Reading an antibody interface through its variants

The starting design was an antibody Fv set against a DUF4224 domain-containing protein from Oxalobacteraceae, lying across the target's helices and neighbouring loops. All structures and binding effects described here are computational estimates, and only experiments could confirm them.

Target: MGMFLTPEELIDYTGRKLKSKQIEALRKMGVPFRVNACGRPVVTTLAVEGSRQPTPAVEPQWTPKLHG

Starting design: VH: EVQLVESGGGLVQPGGSLRLSCAASGFTRKFYYINWVRQAPGKGLEWVGEILILGKRSTTHYAESVKGRFTISRDDSKNSLYLQMNSLKTEDTAVYYCARIVLFPSLYDDDEDRKNPWGQGTTVTVSS VL: DIVMTQTPLSLSVTPGQPASISCKSSQSLLHNNEYNLLNWVLQKPGQSPQRLIYEASNRDSGVPDRFSGSGSGTDFTLKISRVEAEDVGVYYCMQIRNLRTFGQGTKLEIK

Computed backbone of the complex, before any changes:
Amino acid sequence: MGMFLTPEELIDYTGRKLKSKQIEALRKMGVPFRVNACGRPVVTTLAVEGSRQPTPAVEPQWTPKLHG
Amino acid sequence: EVQLVESGGGLVQPGGSLRLSCAASGFTRKFYYINWVRQAPGKGLEWVGEILILGKRSTTHYAESVKGRFTISRDDSKNSLYLQMNSLKTEDTAVYYCARIVLFPSLYDDDEDRKNPWGQGTTVTVSS
Amino acid sequence: DIVMTQTPLSLSVTPGQPASISCKSSQSLLHNNEYNLLNWVLQKPGQSPQRLIYEASNRDSGVPDRFSGSGSGTDFTLKISRVEAEDVGVYYCMQIRNLRTFGQGTKLEIK
Repeated sequence: MGMFLTPEELIDYTGRKLKSKQIEALRKMGVPFRVNACGRPVVTTLAVEGSRQPTPAVEPQWTPKLHG
Repeated sequence: EVQLVESGGGLVQPGGSLRLSCAASGFTRKFYYINWVRQAPGKGLEWVGEILILGKRSTTHYAESVKGRFTISRDDSKNSLYLQMNSLKTEDTAVYYCARIVLFPSLYDDDEDRKNPWGQGTTVTVSS
Repeated sequence: DIVMTQTPLSLSVTPGQPASISCKSSQSLLHNNEYNLLNWVLQKPGQSPQRLIYEASNRDSGVPDRFSGSGSGTDFTLKISRVEAEDVGVYYCMQIRNLRTFGQGTKLEIK
């Protein structure tokens, strides 16, 4: 399993198929994401696990990171 | 329609183990939270733990009162979730429910994606 | 952990009269300045719990409009404008912002 949600997982997560609607849903849910060159949202698995509505973060808001 | 059915309750002695099942059906999306909630006789509802399902990924969390003794797992081939209860105590005596939690129902257009079904419950009695 | 405190814990109401239940959380349940992550749950006698209200104020499908939820942040209220016999049971507020926590429950009875 990769560090990023697959397109299918993103549809399941947001309930939306269109990329613009996915971005809208992620923004409303308060989930950090990055938009790639094709306009598609990119969401890490860590962002989904951390979206348990933490208090305003001690940790930095960032674009998706790769962990090695 | 989305449905949850618990099974596996019974009588067990303190220190024993028991596995509860939560059979899930009617879920069309592979993203949901399934929670275990218990109710001791004559008492209120108490959260036990949850499993987050996203595709083949899952993450679990537990109440402090059961951490280290209870484990939630999934079996995709049977569309079922399990609550493994070890080192049972008399205070674990309760009706155990599984329930889906949807954090943001207003984001979803489909009624089935907004629903928060609860199972009928299964009774666990821990007694010497 | 977010602690949920309900008042009253018991309520005896004459049919046709209003009822009001208060729920206070130890931390704000307002998410992203938009969603209050609070459910109201009813357990009727001999039945499984069922969600009545989500996001503090939205009625679930099939819930009569005599039920209304209000409040934001840490203070929430469930109101029943005219109590009916079918409304008896135990009402719980449930926060879902950081894991899950229930209030103690409010038992509603008809007198």

Antibody residues carry H: for the heavy chain or L: for the light chain, and target residues have no prefix. Numbering is sequential along each chain, with no antibody scheme applied.

In CDR-H2, H:L54 nestled among target residues L5, E9, Y13 and V48, while H:R57 reached the N-terminus. CDR-H1 met D12 and Y13, and CDR-H3 stretched from Y13 and R16 to K28 and M29. The light chain added hydrogen bonds from CDR-L1 to the backbone of R27 through M29.

Round 1 combined H:R57H, H:F104I and L:H31A, and was predicted to bind worse than the start. H:R57 had formed a salt bridge with E9 and hydrogen bonds to the G2 and F4 backbone. The shorter histidine hydrogen-bonded to E9 but lost those backbone links. Isoleucine only grazed M29, where H:F104 had packed, and alanine gave up the bond from L:H31 to the M29 backbone. Any of these losses could have mattered.

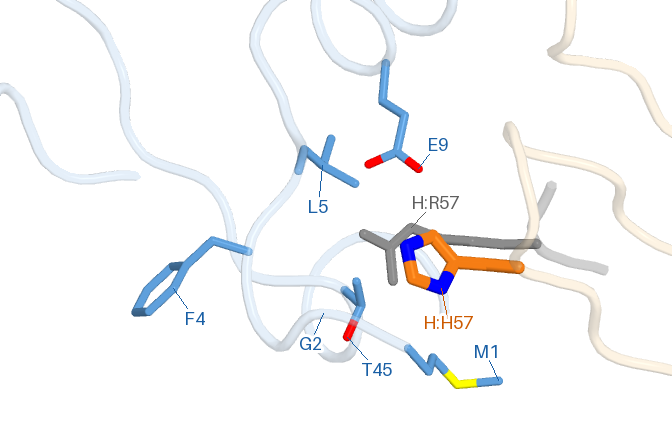
H:R57H near target M1, G2, F4, L5, E9 and T45, with the old side chain gray, the new one orange and target residues blue. These views use one predicted model apiece and draw its polar contacts as dashes; a bond that most other predictions lack is treated as absent in the text.

Round 2 tried H:F31R with L:E34Q, a pair predicted to diminish binding. Arginine still lay against D12 and Y13, though it may have fitted them less well than a flat ring. Glutamine lost a faint contact with K28, along with the negative charge that complemented it. Elsewhere, H:R29 lost its bond to the D12 backbone.

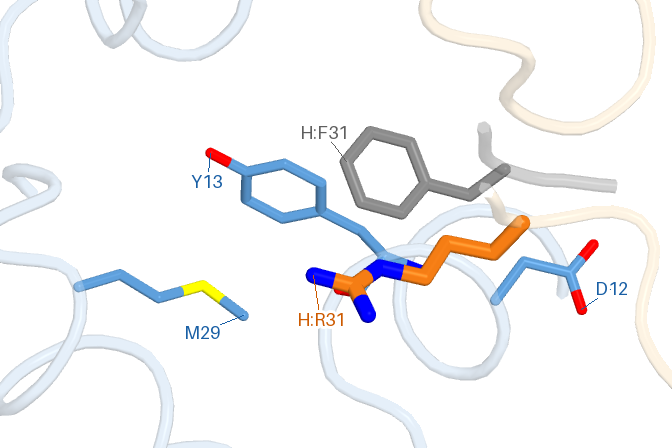
H:F31R beside target D12, Y13 and M29.

Round 3, H:F31L with L:R97Y, was inferior to the start by the score. Leucine made no stable contact where phenylalanine had covered D12 and Y13, suggesting that hydrophobicity alone was not enough there. H:R29 also let go of D12 and G15. The tyrosine merely traded a light touch on Q53 and P54 for one on R52.

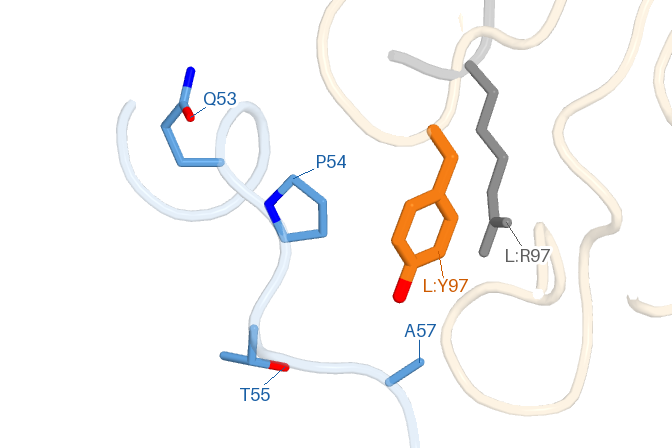
L:R97Y with target Q53, P54, T55 and A57.

Round 4 paired H:L52M with H:L54I and left predicted binding about the same. Methionine settled against V48, which H:L52 had only brushed. Isoleucine, which branches closer to the backbone than leucine, kept E9 and V48 but lost L5 and Y13. A gain and a loss may have cancelled, and the start remained the current lead.

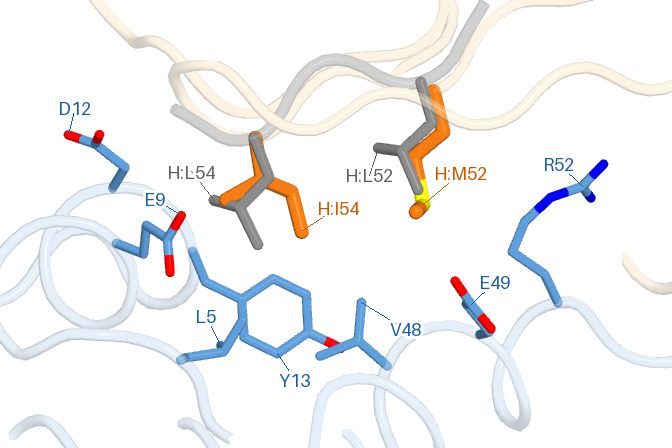
H:L52M and H:L54I among target L5, E9, Y13, V48 and their neighbours.

In round 5, L:N32G and L:R97Y were predicted to diminish binding. The asparagine had hydrogen-bonded to the backbone of R27 and K28, and glycine offered no replacement. Tyrosine only skimmed S51 through Q53. The lost bonds are a plausible cause, although neither change was tested alone.

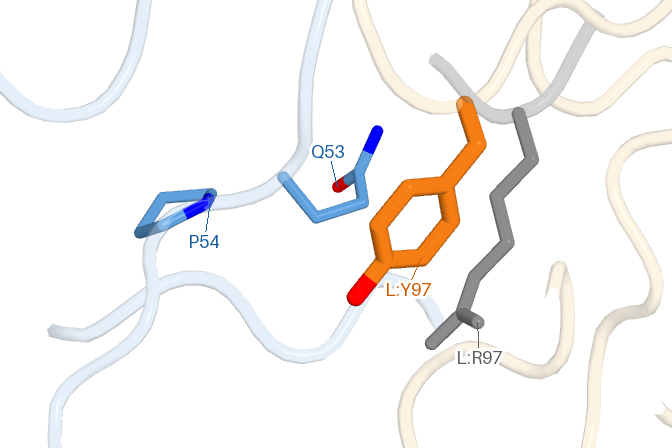
L:R97Y beside target Q53 and P54.

Round 6 brought together H:F31W, H:F104I and L:R97L, and was predicted to bind far worse. The complex could not be modelled reliably, so there were no new contacts to interpret. The two phenylalanines had covered D12, Y13 and M29, and disturbing both at once may have been too much.

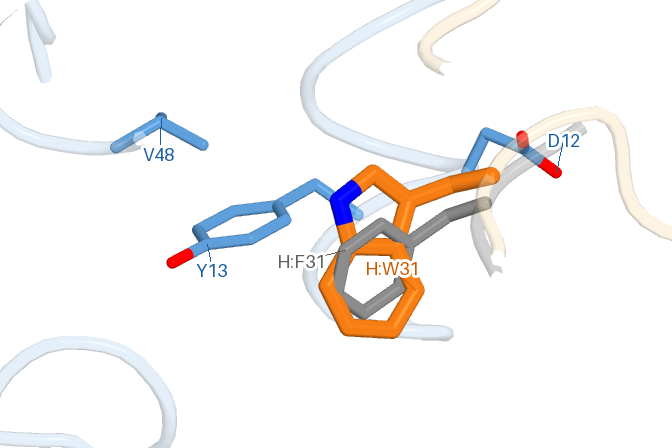
H:F31W with target D12, Y13 and V48.

Round 7 introduced H:D109P and L:I96H, which were predicted to boost binding. The aspartate's salt bridge with R16 gave way to proline packing against that same arginine. An exposed salt bridge can be worth little in water, and proline may have steadied CDR-H3. In that loop, H:L103 gained contact with R52 and H:Y108 with T14, though H:L107 lost its backbone bond to R16. Neither L:I96 nor L:H96 held a contact with the target. This variant became the current lead.

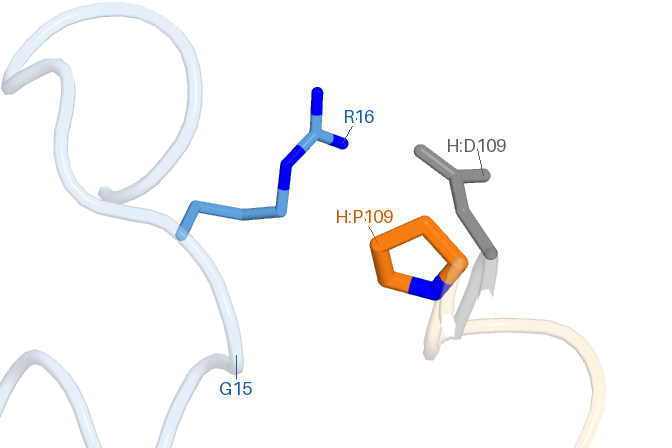
H:D109P beside target G15 and R16.

Round 8 made the reversal L:H96I, and was level with the current lead by the score. The position again had no lasting target contact, and H:L103 slipped off R52 at no evident cost. Since this variant differed from the start only by H:D109P, the proline appeared to account for the previous gain. The current lead kept its histidine.

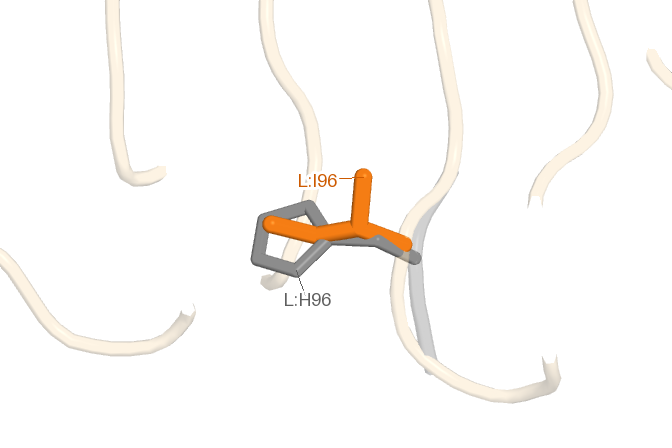
L:H96I, with no target residue near enough to show.

Round 9 tested H:T59Y with H:F104I and was far inferior by the score. Tyrosine pressed against E49, which threonine had only grazed in the current lead, while isoleucine again loosened the packing on M29. CDR-H3 also lost contacts with A25, R16 and R52. That loop may depend on the phenylalanine for its seating, but the bulky tyrosine could share the blame.

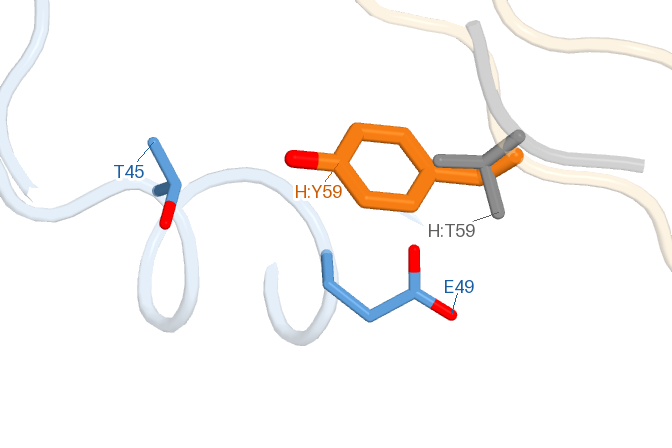
H:T59Y beside target T45 and E49.

Round 10 combined H:L52M, L:Y35F and L:H96I, and was predicted to bind better. Methionine again reached V48. Phenylalanine kept the ring contact with K28 without tyrosine's hydroxyl, and neighbouring L:E34 now leaned on K28 too. As L:H96I had been neutral alone, closer packing at V48 or K28 seems the likelier explanation, though the two cannot be separated. All three changes went into the current lead.

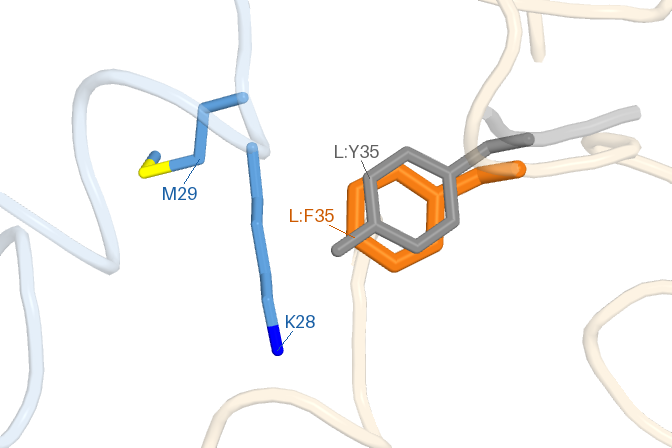
L:Y35F beside target K28 and M29.

Round 11, H:F31R with H:K56L, was predicted to bind worse. The arginine rested on Y13 and made a backbone-to-backbone hydrogen bond with D12, in place of the ring's packing on both. Leucine lost the lysine's slight contact with M1, and H:M52 came away from V48. As in round 2, a positive charge near acidic D12 brought no apparent benefit, though it again arrived with another change.

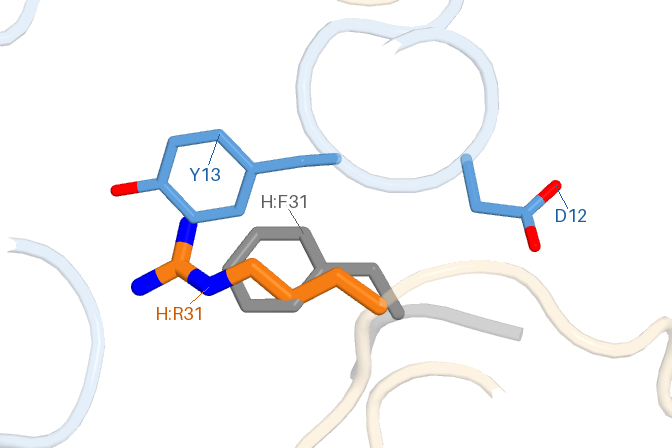
H:F31R against target D12 and Y13.

Round 12 tried H:K30R alone, and predicted binding was essentially unchanged. Lysine had brushed D12, whereas arginine formed a salt bridge with E8. The new pairing may only have repaid the cost of drawing both charges away from water. The change was not carried forward.

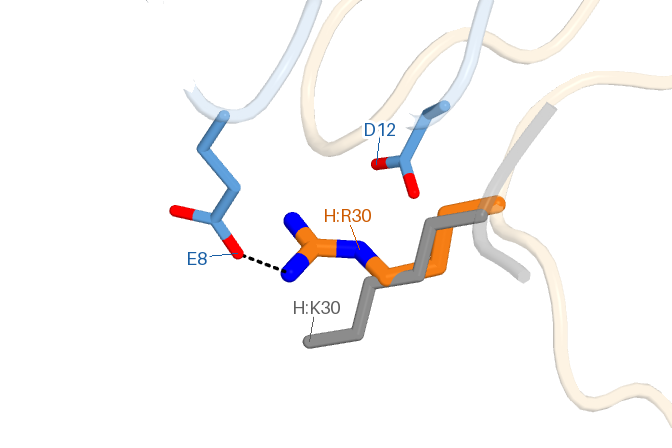
H:K30R near target E8 and D12.

In round 13, H:L107G and L:L99K were inferior to the current lead by the score. H:L107 had lain across K28 and M29, and glycine left just a trace of contact with K28, probably also making the loop more flexible. The lysine lost a faint contact with R52, whose like charge may have repelled it. Contacts around D12 shifted as well, so the cost may have been spread out.

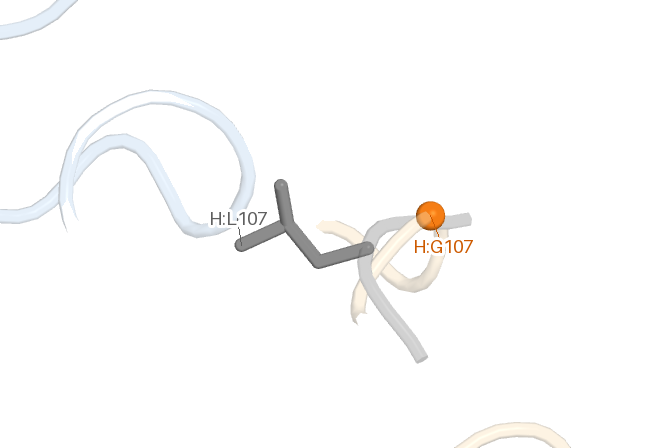
H:L107G, with the earlier binder overlaid on the new pose and no target residue near enough to show.

Round 14 made the single change L:R97H, with no appreciable effect on predicted binding. Arginine had no stable target contact in the current lead, and histidine only skimmed R52, as might be expected at the edge of an interface. The arginine stayed.

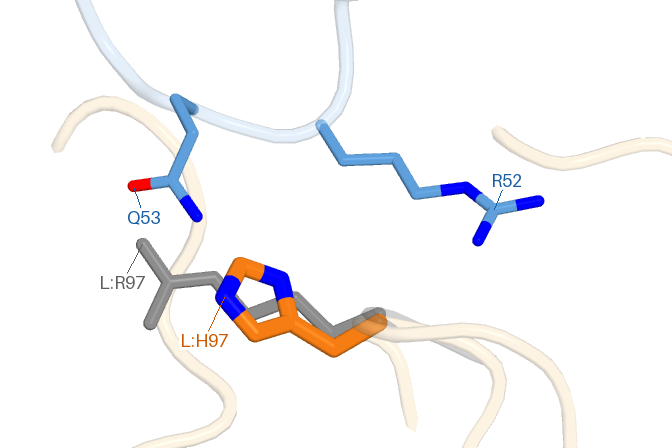
L:R97H near target R52 and Q53.

Round 15 tested H:Y108L, which was predicted to boost binding. Tyrosine had hydrogen-bonded to the Y13 backbone and rested against T14 and G15, while leucine touched the latter two only lightly. Those local losses do not explain the gain. However, H:R29 picked up a bond to the Y13 backbone and H:K30 settled against D12, so the smaller side chain may have let CDR-H1 sit more closely. The change was kept.

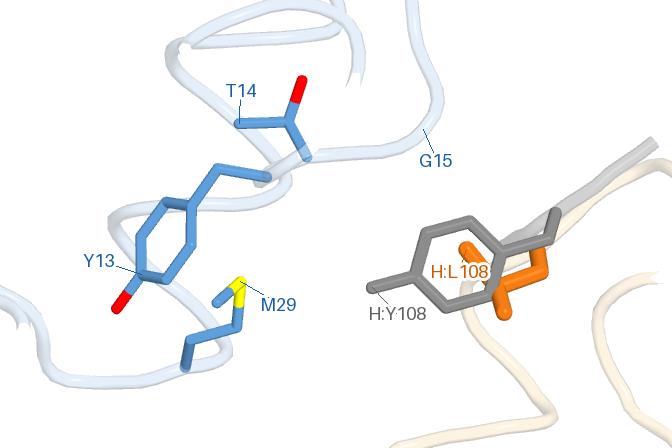
H:Y108L with target Y13, T14, G15 and M29.

That variant was the best overall. It differed from the start by H:L52M, H:Y108L, H:D109P and L:Y35F, had a confidently modelled interface, and was predicted to bind far better.

Final design: VH: EVQLVESGGGLVQPGGSLRLSCAASGFTRKFYYINWVRQAPGKGLEWVGEIMILGKRSTTHYAESVKGRFTISRDDSKNSLYLQMNSLKTEDTAVYYCARIVLFPSLLPDDEDRKNPWGQGTTVTVSS VL: DIVMTQTPLSLSVTPGQPASISCKSSQSLLHNNEFNLLNWVLQKPGQSPQRLIYEASNRDSGVPDRFSGSGSGTDFTLKISRVEAEDVGVYYCMQIRNLRTFGQGTKLEIK

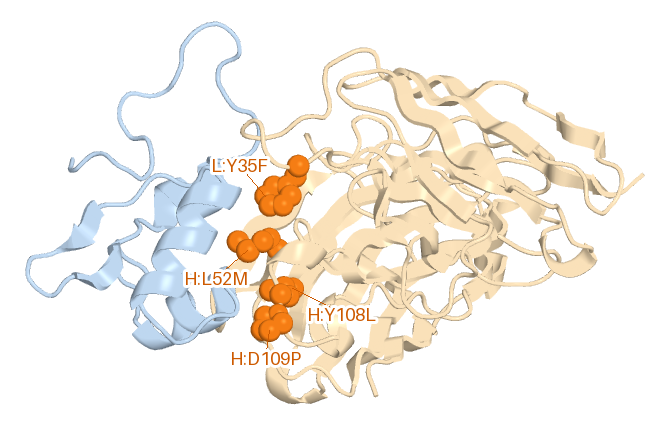
The whole final complex, with the target pale blue, the binder pale orange and side chains that differ from the start shown as orange spheres.

Against this target, the predictions favored well-fitted nonpolar side chains combined with hydrogen bonds to exposed backbone. On one side, that meant phenylalanine at H:31 over D12 and Y13, leucine at H:54 against L5, E9 and Y13, and a long arginine at H:57 linking E9 with the G2 and F4 backbone. H:R29 bonded to the backbone of D12 and Y13. Around K28 and M29, it meant rings at H:104 and L:35 and leucine at H:107, with polar L:H31 and L:N32 holding the backbone. Most of these preferences were inferred from contacts and grouped changes. The cleanest evidence was for proline at H:109 against R16, and for leucine over tyrosine at H:108.

The predictions disfavored variants that replaced the phenylalanine at H:31 or H:104, or cut contacting side chains down to glycine or alanine. They also gave little reason to chase salt bridges: adding one to E8 made no clear difference, and the one to R16 was better exchanged for a proline.